The target is a peptidoglycan binding-like domain-containing protein from a Verrucomicrobiota bacterium, and the sequence used may be just one domain of it.

Target: MYGYDGLPPDQIIANVQYALQQLGYFSEAVDGVLGGVTRSAIEDYQVENNLPVTGAIDRPLLISLGFIR

Starting nanobody: QVQLVESGGGLVQAGGSLRLSCAASGRTSDLYAMGWFRQAQGKEREFVATIILKVGITYYTNSVKGRFTISRDDATNTVYLQMNSLKPEDTAIYYCAAESEARLLFPEKESDYDYWGQGTQVTVSS

Structure prediction before any mutation:
Amino acid sequence: MYGYDGLPPDQIIANVQYALQQLGYFSEAVDGVLGGVTRSAIEDYQVENNLPVTGAIDRPLLISLGFIR
Amino acid sequence: QVQLVESGGGLVQAGGSLRLSCAASGRTSDLYAMGWFRQAQGKEREFVATIILKVGITYYTNSVKGRFTISRDDATNTVYLQMNSLKPEDTAIYYCAAESEARLLFPEKESDYDYWGQGTQVTVSS
């Protein structure tokens, strides 16, 4: 998560959770906490979109979700 | 360069519906997001809704959630704003806007958008 130009980590996590929720991968509350449910949702998205399955908010994930280029 | 042309504005009774359209032309392949802002007489222009074009993720201001739906037709580079359950406070000039720069935060600030349409008037009578 670090290296995204000083943005608060919880806001970045919340934005990812919101995106995954809209796409049908995340059904819990958007709370900005990178817990096990969030990591599993990230992994499911990564598998279905042919990304490295890291369970982490990394650059390929952010590009795929449209947050960065 | 990108040109945006809005249509679909008009006069409608409270509780009614309207659909706004925004057609984009020019160098549209680099667009990141398209959305809608509105400006009521005597007020600042405010964010209404946006869609991230590649992934279809949408964002709405709280006052329109559940009543407005933004959608896109990629084949025609057109974005729609379906406005239901309209209220007099929705009266405003509605502007289409487009952004070529991806962002880590929600793209809700006017300064985030590079291209703007001419605006279309929506008037909701009580």
């Amino acid at each position: 998560m670090y290296g995204y130009d000083g943005l608060p980590p919880d806001q970045i996590i919340a934005n990812v959770q919101y995106a995954l929720q809209q796409l049908g991968y995340f059904s819990e509350a958007v709370d900005g906490v990178l817990g096990g449910v969030t990591r599993s949702a990230i992994e499911d998205y990564q598998v279905e979109n042919n990304l490295p399955v890291t369970g982490a908010i990394d650059r390929p994930l952010l590009i795929s979700l449209g947050f960065i280029r | 360069q990108v040109q945006l042309v809005e249509s679909g504005g008009g006069l409608v009774q409270a509780g009614g519906s309207l659909r706004l359209s925004c057609a984009a032309s020019g160098r549209t392949s680099d667009l990141y997001a398209m959305g809608w802002f509105r400006q009521a007489q005597g007020k600042e222009r405010e964010f209404v809704a946006t869609i991230i074009l590649k992934v279809g993720i949408t964002y709405y201001t709280n006052s329109v959630k559940g009543r407005f739906t933004i959608s896109r037709d990629d084949a025609t580079n057109t974005v729609y704003l379906q406005m239901n359950s309209l209220k007099p406070e929705d009266t405003a000039i509605y502007y289409c806007a487009a952004e070529s720069e991806a962002r880590l935060l929600f793209p809700e600030k006017e300064s985030d958008y590079d291209y703007w349409g001419q605006g279309t008037q929506v008037t909701v009578s009580s």

The site spans helical target residues such as N15, Y18, Q22 and L65, and loop residues such as Y4, L7 and G66 through R69. Numbering is sequential along each chain, not by an antibody scheme. All structures are computed, and every binding verdict is a forecast from a modeled interface score.

Each step makes swaps in the binder's CDR loops and is compared with the baseline, the best design so far. The starting nanobody has no reliable pose on the target.

What does T58L + R103F, in CDR2 and CDR3, do?

Prediction: It ranks worse. Hydrophobic side chains replace a polar and a charged one, but neither design settles into a pose, so no contacts explain the result.

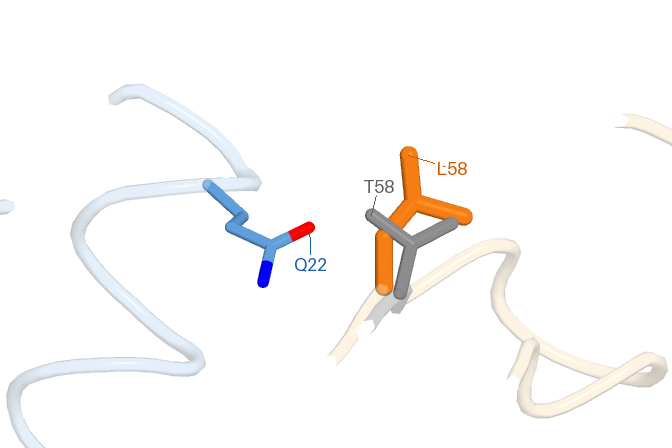
T58L near target Q22, with the old side chain gray, the new one orange and target residues blue. The close-ups each come from a single predicted structure, whose polar contacts are dashed; the text goes by what most predictions agree on, which may be fewer bonds.

How does D30E + G56N + A102S + F106M, across all three CDRs, compare?

Prediction: Computed binding goes down. The binder's placement remains uncertain, leaving the cause unknown.

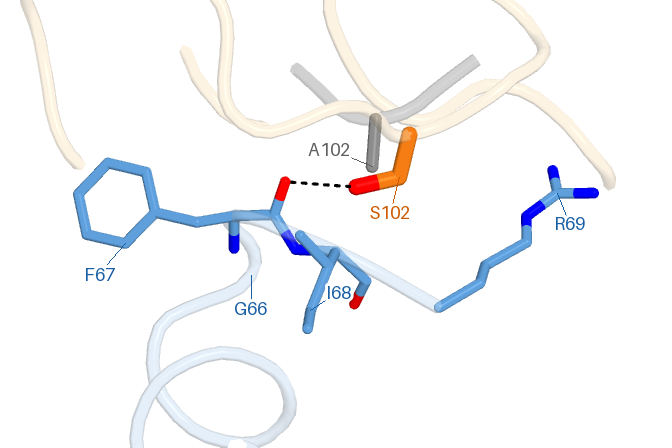
A102S with target G66 through R69.

What follows from I52Q + I57V in CDR2?

Prediction: A predicted gain, and the pair enters the baseline. A credible pose appears, with binder Q52 hydrogen bonding to the backbone of target L65 and binder V57 resting against target Y18, A19, Q22 and L23. Either swap could be responsible.

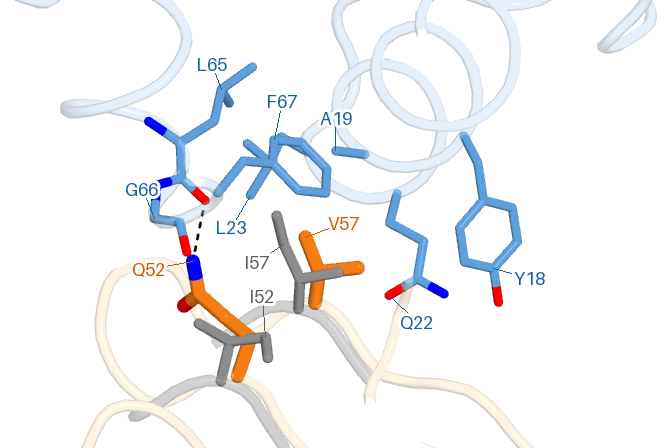
I52Q and I57V with target Y18, Q22, L23 and L65.

How does Q52N + R103Y, in CDR2 and CDR3, fare?

Prediction: It is far inferior by the score. In the baseline, binder Q52 reaches target L65 and binder R103 makes a backbone-to-backbone hydrogen bond with target F67. Shortening one and making the other aromatic leaves no dependable pose.

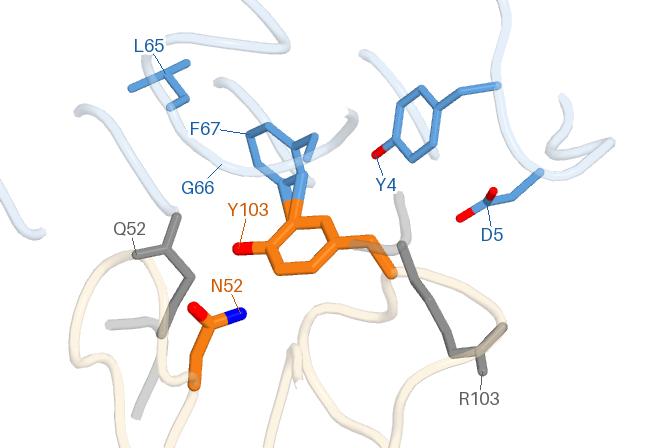
Q52N and R103Y with target Y4, D5, L65 and F67.

What about T58W + L104R, in CDR2 and CDR3?

Prediction: A large predicted loss, and the pose becomes uncertain. Binder T58 hydrogen bonds to target Y18 and Q22, while binder L104 lies among target Y4, L7, L62, F67 and I68. A charge probably suits that greasy pocket poorly, though the bulk of W58 may also matter.

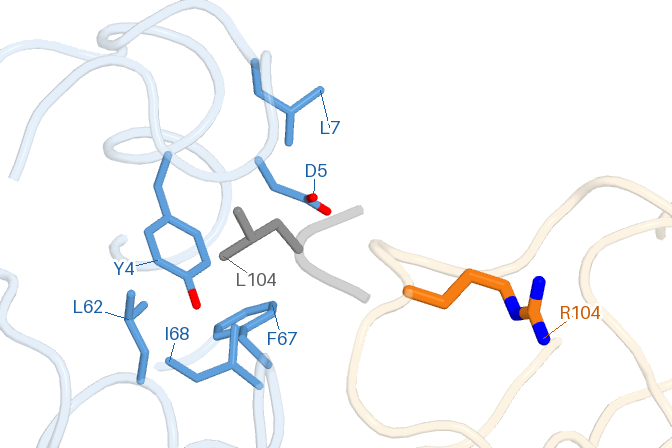
L104R laid onto the baseline pose, with target Y4, L7, L62 and F67.

What does L104H + F106I in CDR3 do?

Prediction: The variant ranks worse and cannot be placed reliably. Histidine is more polar than the leucine in the pocket, and isoleucine lacks the ring that binder F106 sets against target Y18 and F67. Either could cost packing.

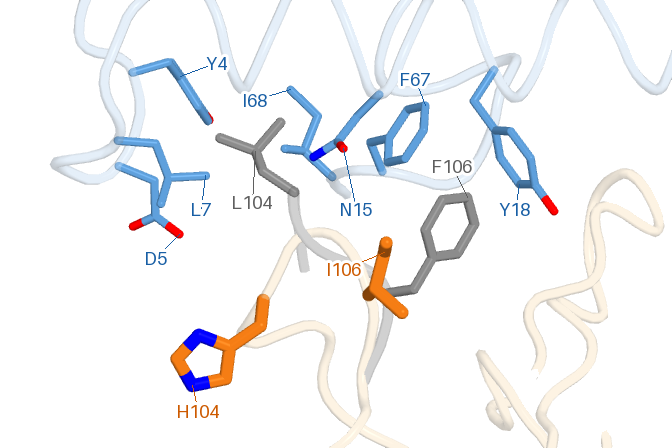
L104H and F106I laid onto the baseline pose, with target L7, N15, Y18 and F67.

And L104G alone, in CDR3?

Prediction: The swap is computed to be unfavorable, with no clear pose. Glycine offers nothing to the pocket that leucine occupies and may loosen the loop, which suggests that this side chain is an anchor.

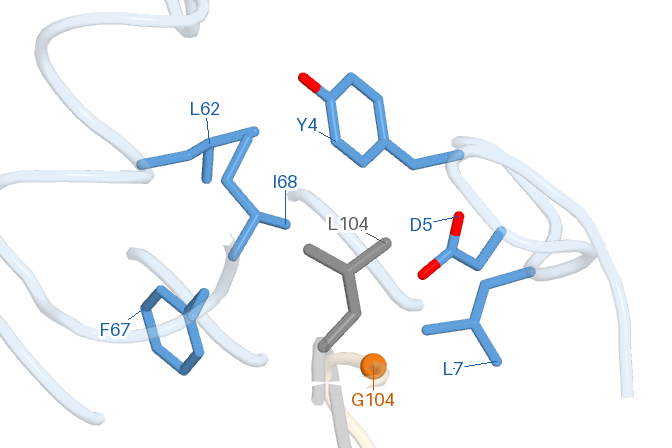
L104G with target Y4, L7, L62 and F67.

How does Y32L + L104W, in CDR1 and CDR3, compare?

Prediction: It is superior by the score and becomes the baseline. Binder L32 touches target I68 as well as R69, which tyrosine already met. Binder W104 packs against target Y4, L7, I12 and L62 and hydrogen bonds to the Y4 backbone. The larger ring plausibly fills the pocket better, but the swaps share the credit, and the binder's R103 bond to target F67 is lost.

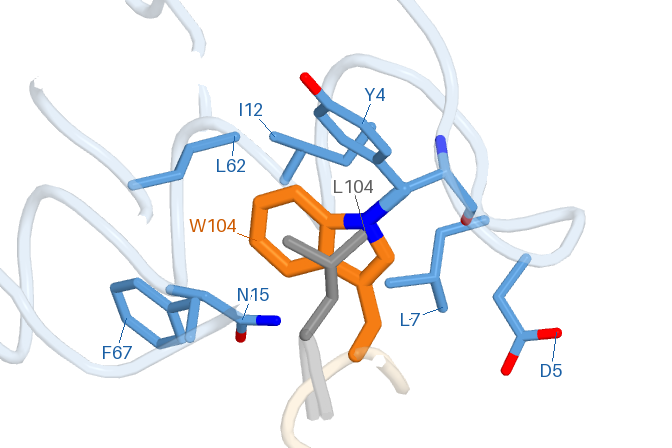
L104W with target Y4, L7, I12 and L62.

What follows from L32F + Y59R, in CDR1 and CDR2?

Prediction: Computed binding falls. Binder F32 keeps leucine's partners, but R59 only grazes target Y18, where tyrosine packed. Binder W104 also slips from target I12 and L62. Poorer packing at either spot may account for the drop.

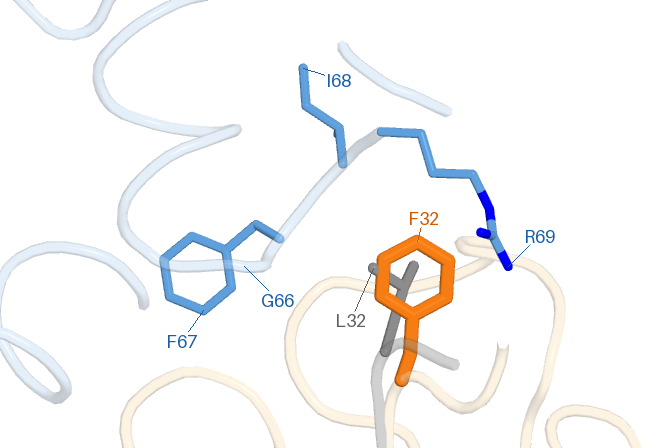
L32F with target I68 and R69.

What does V57I in CDR2 do?

Prediction: The score is about level, so the baseline stays. Both side chains meet target Y18, A19 and Q22, and the extra carbon finds no new partner.

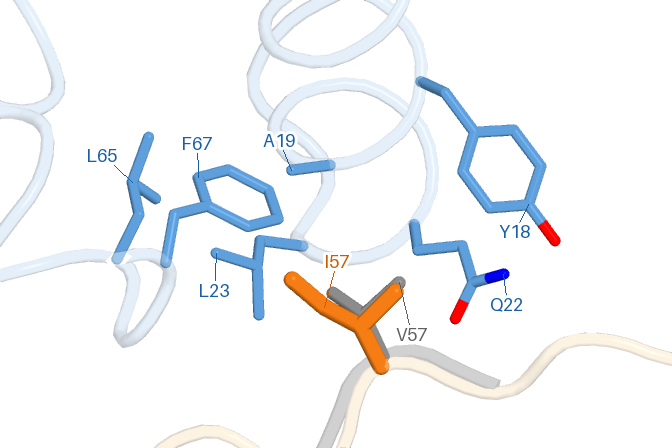
V57I with target Y18, A19, Q22 and L23.

How does V57I + P107N + K109S + D114S, in CDR2 and CDR3, fare?

Prediction: A large predicted gain, and all four swaps are kept. Binder I57 now reaches target L23. The replaced CDR3 residues had no steady target contact, and of their successors only N107 brushes the target, at Q11. Yet binder R103 regains its bond to target F67, W104 adds target I68, and L105 adds target Y18. Since V57I alone was neutral, the CDR3 swaps may help by reshaping the loop.

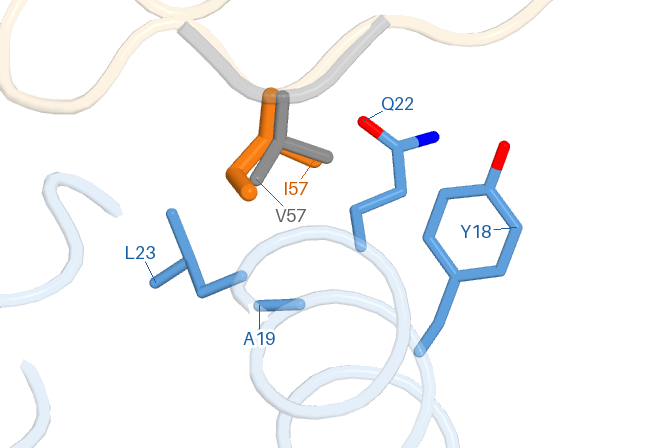
V57I with target Y18, A19, Q22 and L23.

What about L32I + G56N + S100Y + R103V, across all three CDRs?

Prediction: This set ranks worse. Binder position 32 leaves target I68 and R69, position 100 loses its backbone hydrogen bond to target R69, and position 103 loses its bond to target F67. Binder D30's salt bridge to target R69 goes too, while position 56 still only skims target Q22. A looser hold on the target's tail is the likely cost.

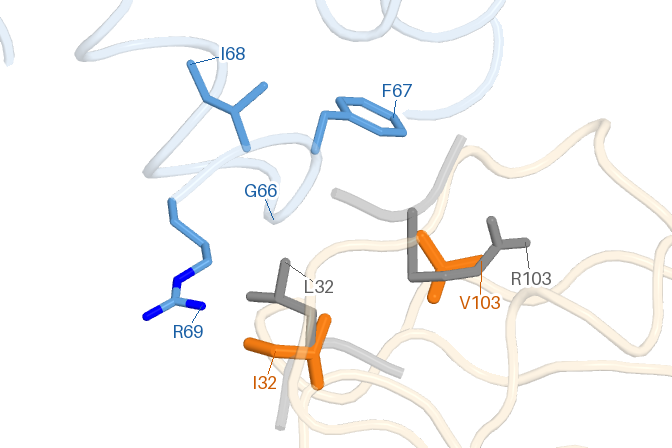
L32I and R103V with target G66 through R69.

What does I57N + T58I + S100R + N107S, in CDR2 and CDR3, do?

Prediction: Computed binding goes down sharply, and no trustworthy pose remains. Asparagine puts a polar group where binder I57 covers target Y18, A19, Q22 and L23. Arginine at 100 could also repel target R69. The effects cannot be separated.

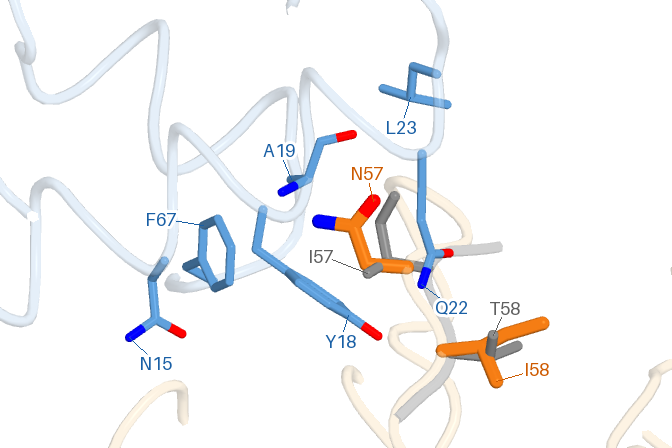
I57N and T58I laid onto the baseline pose, with target Y18, A19, Q22 and L23.

How does K54S + V55T + A102L + L105I, in CDR2 and CDR3, compare?

Prediction: It is far inferior by the score, and the pose is lost. All four positions pack in the baseline: binder K54 on target G66, V55 on target L23 and L65, A102 on target I68, and L105 on target Y18 and F67. Changing their size, polarity or branching together may spoil a close fit.

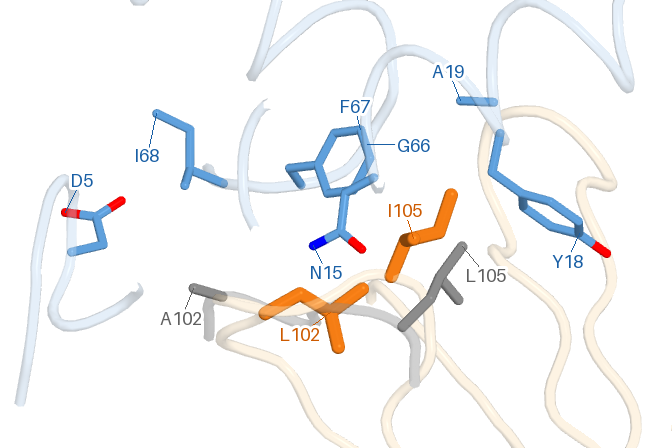
A102L and L105I with target N15, Y18, F67 and I68.

And L32V alone, in CDR1?

Prediction: The swap is computed to be strongly unfavorable. Leucine packs against target I68 and R69, whereas valine scarcely reaches R69. Binder E101's salt bridge to target R69 and R103's bond to target F67 also vanish. Leucine's length and shape seem to support the surrounding contacts.

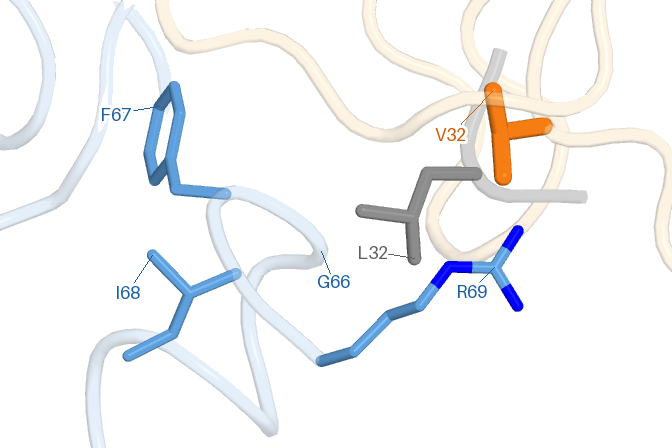
L32V with target G66 through R69.

What follows from V55I + R103K + W104F + F106I, in CDR2 and CDR3?

Prediction: A large predicted loss. Binder I55 keeps valine's partners, but K103 loses the backbone bond to target F67. F104 stays in the pocket, trading target I68 for V16. I106 retains target N15 but gives up A14 and Y18. Reduced aromatic surface may contribute.

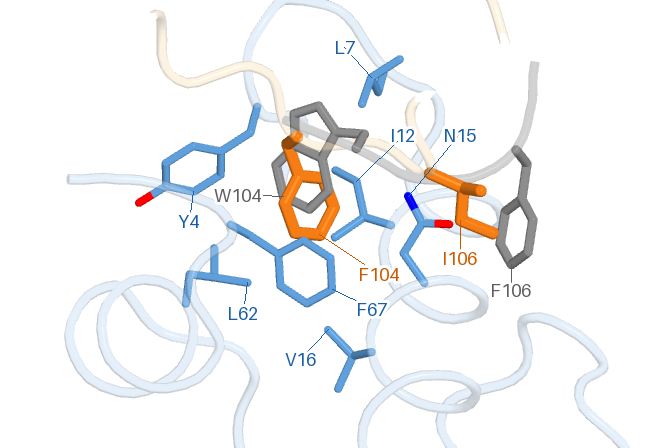
W104F and F106I with target Y4, L7, N15, V16 and F67.

What does Q52G in CDR2 do?

Prediction: It ranks better and is carried forward. By now binder Q52 bonds to the backbone of target G66 and leans on target F67, while glycine makes no lasting contact. Binder E101 gains a backbone-to-backbone bond with target R69, though L32 and A102 lose some packing. Extra room or flexibility may let the loops settle, but the contacts explain the gain only partly.

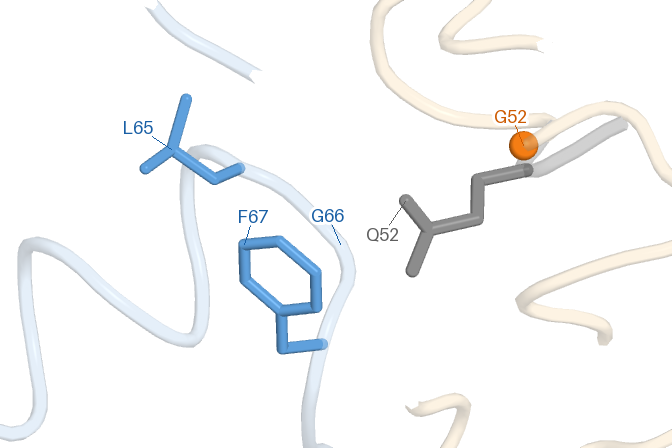
Q52G with target L65, G66 and F67.

How does R103Y + W104L in CDR3 fare?

Prediction: Computed binding drops steeply. Binder Y103 preserves the backbone bond to target F67. L104, however, touches only target L7, Q11 and N15, giving up tryptophan's packing with target Y4, I12, L62, F67 and I68 and its hydrogen bond to target D5. The underfilled pocket is the likelier cause, though the swaps are not separated.

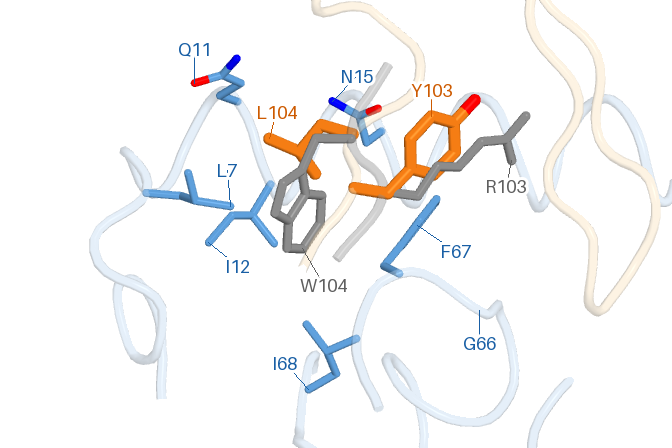
R103Y and W104L with target L7, Q11, N15 and F67.

The best design overall is the baseline reached with Q52G. It ranks far better than the start and has a confidently predicted interface. Its net swaps are Y32L + I52G + L104W + P107N + K109S + D114S, with position 57 back at isoleucine.

Final nanobody: QVQLVESGGGLVQAGGSLRLSCAASGRTSDLLAMGWFRQAQGKEREFVATIGLKVGITYYTNSVKGRFTISRDDATNTVYLQMNSLKPEDTAIYYCAAESEARWLFNESESDYSYWGQGTQVTVSS

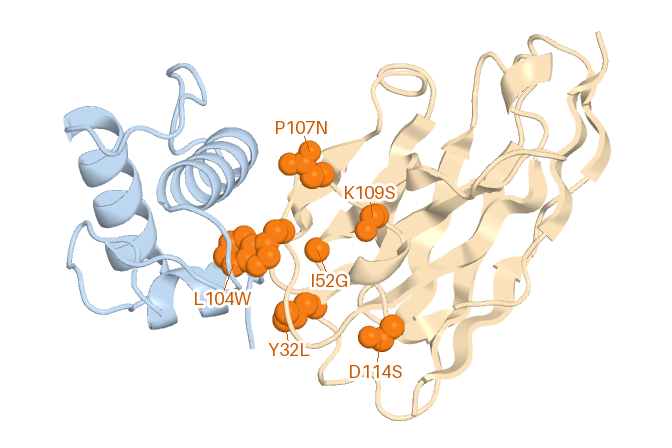
The final complex, with the target pale blue, the binder pale orange and side chains that differ from the start as orange spheres.

For this target, the predictions favor a large hydrophobic anchor at binder position 104, with tryptophan in the pocket lined by target Y4, L7, I12, L62, F67 and I68. They favor nonpolar packing around target Y18, supplied by binder I57, Y59, L105 and F106, with V55 against target L23 and L65 and T58 hydrogen bonding to target Q22.

At the target's tail, the preferred design has leucine at binder 32 against I68, acidic binder D30 and E101 pairing with R69, and backbone hydrogen bonds from binder S100, E101 and R103. Glycine is favored over glutamine at 52, and N107, S109 and S114 are favored as a group despite making little contact.

The predictions argue most directly against glycine at 104 and valine at 32. On evidence from combined swaps, they also discourage smaller or charged residues at 104, polar residues at 55 and 57, bulky residues at 58 and 100, replacing R103, and removing the ring at 59 or 106.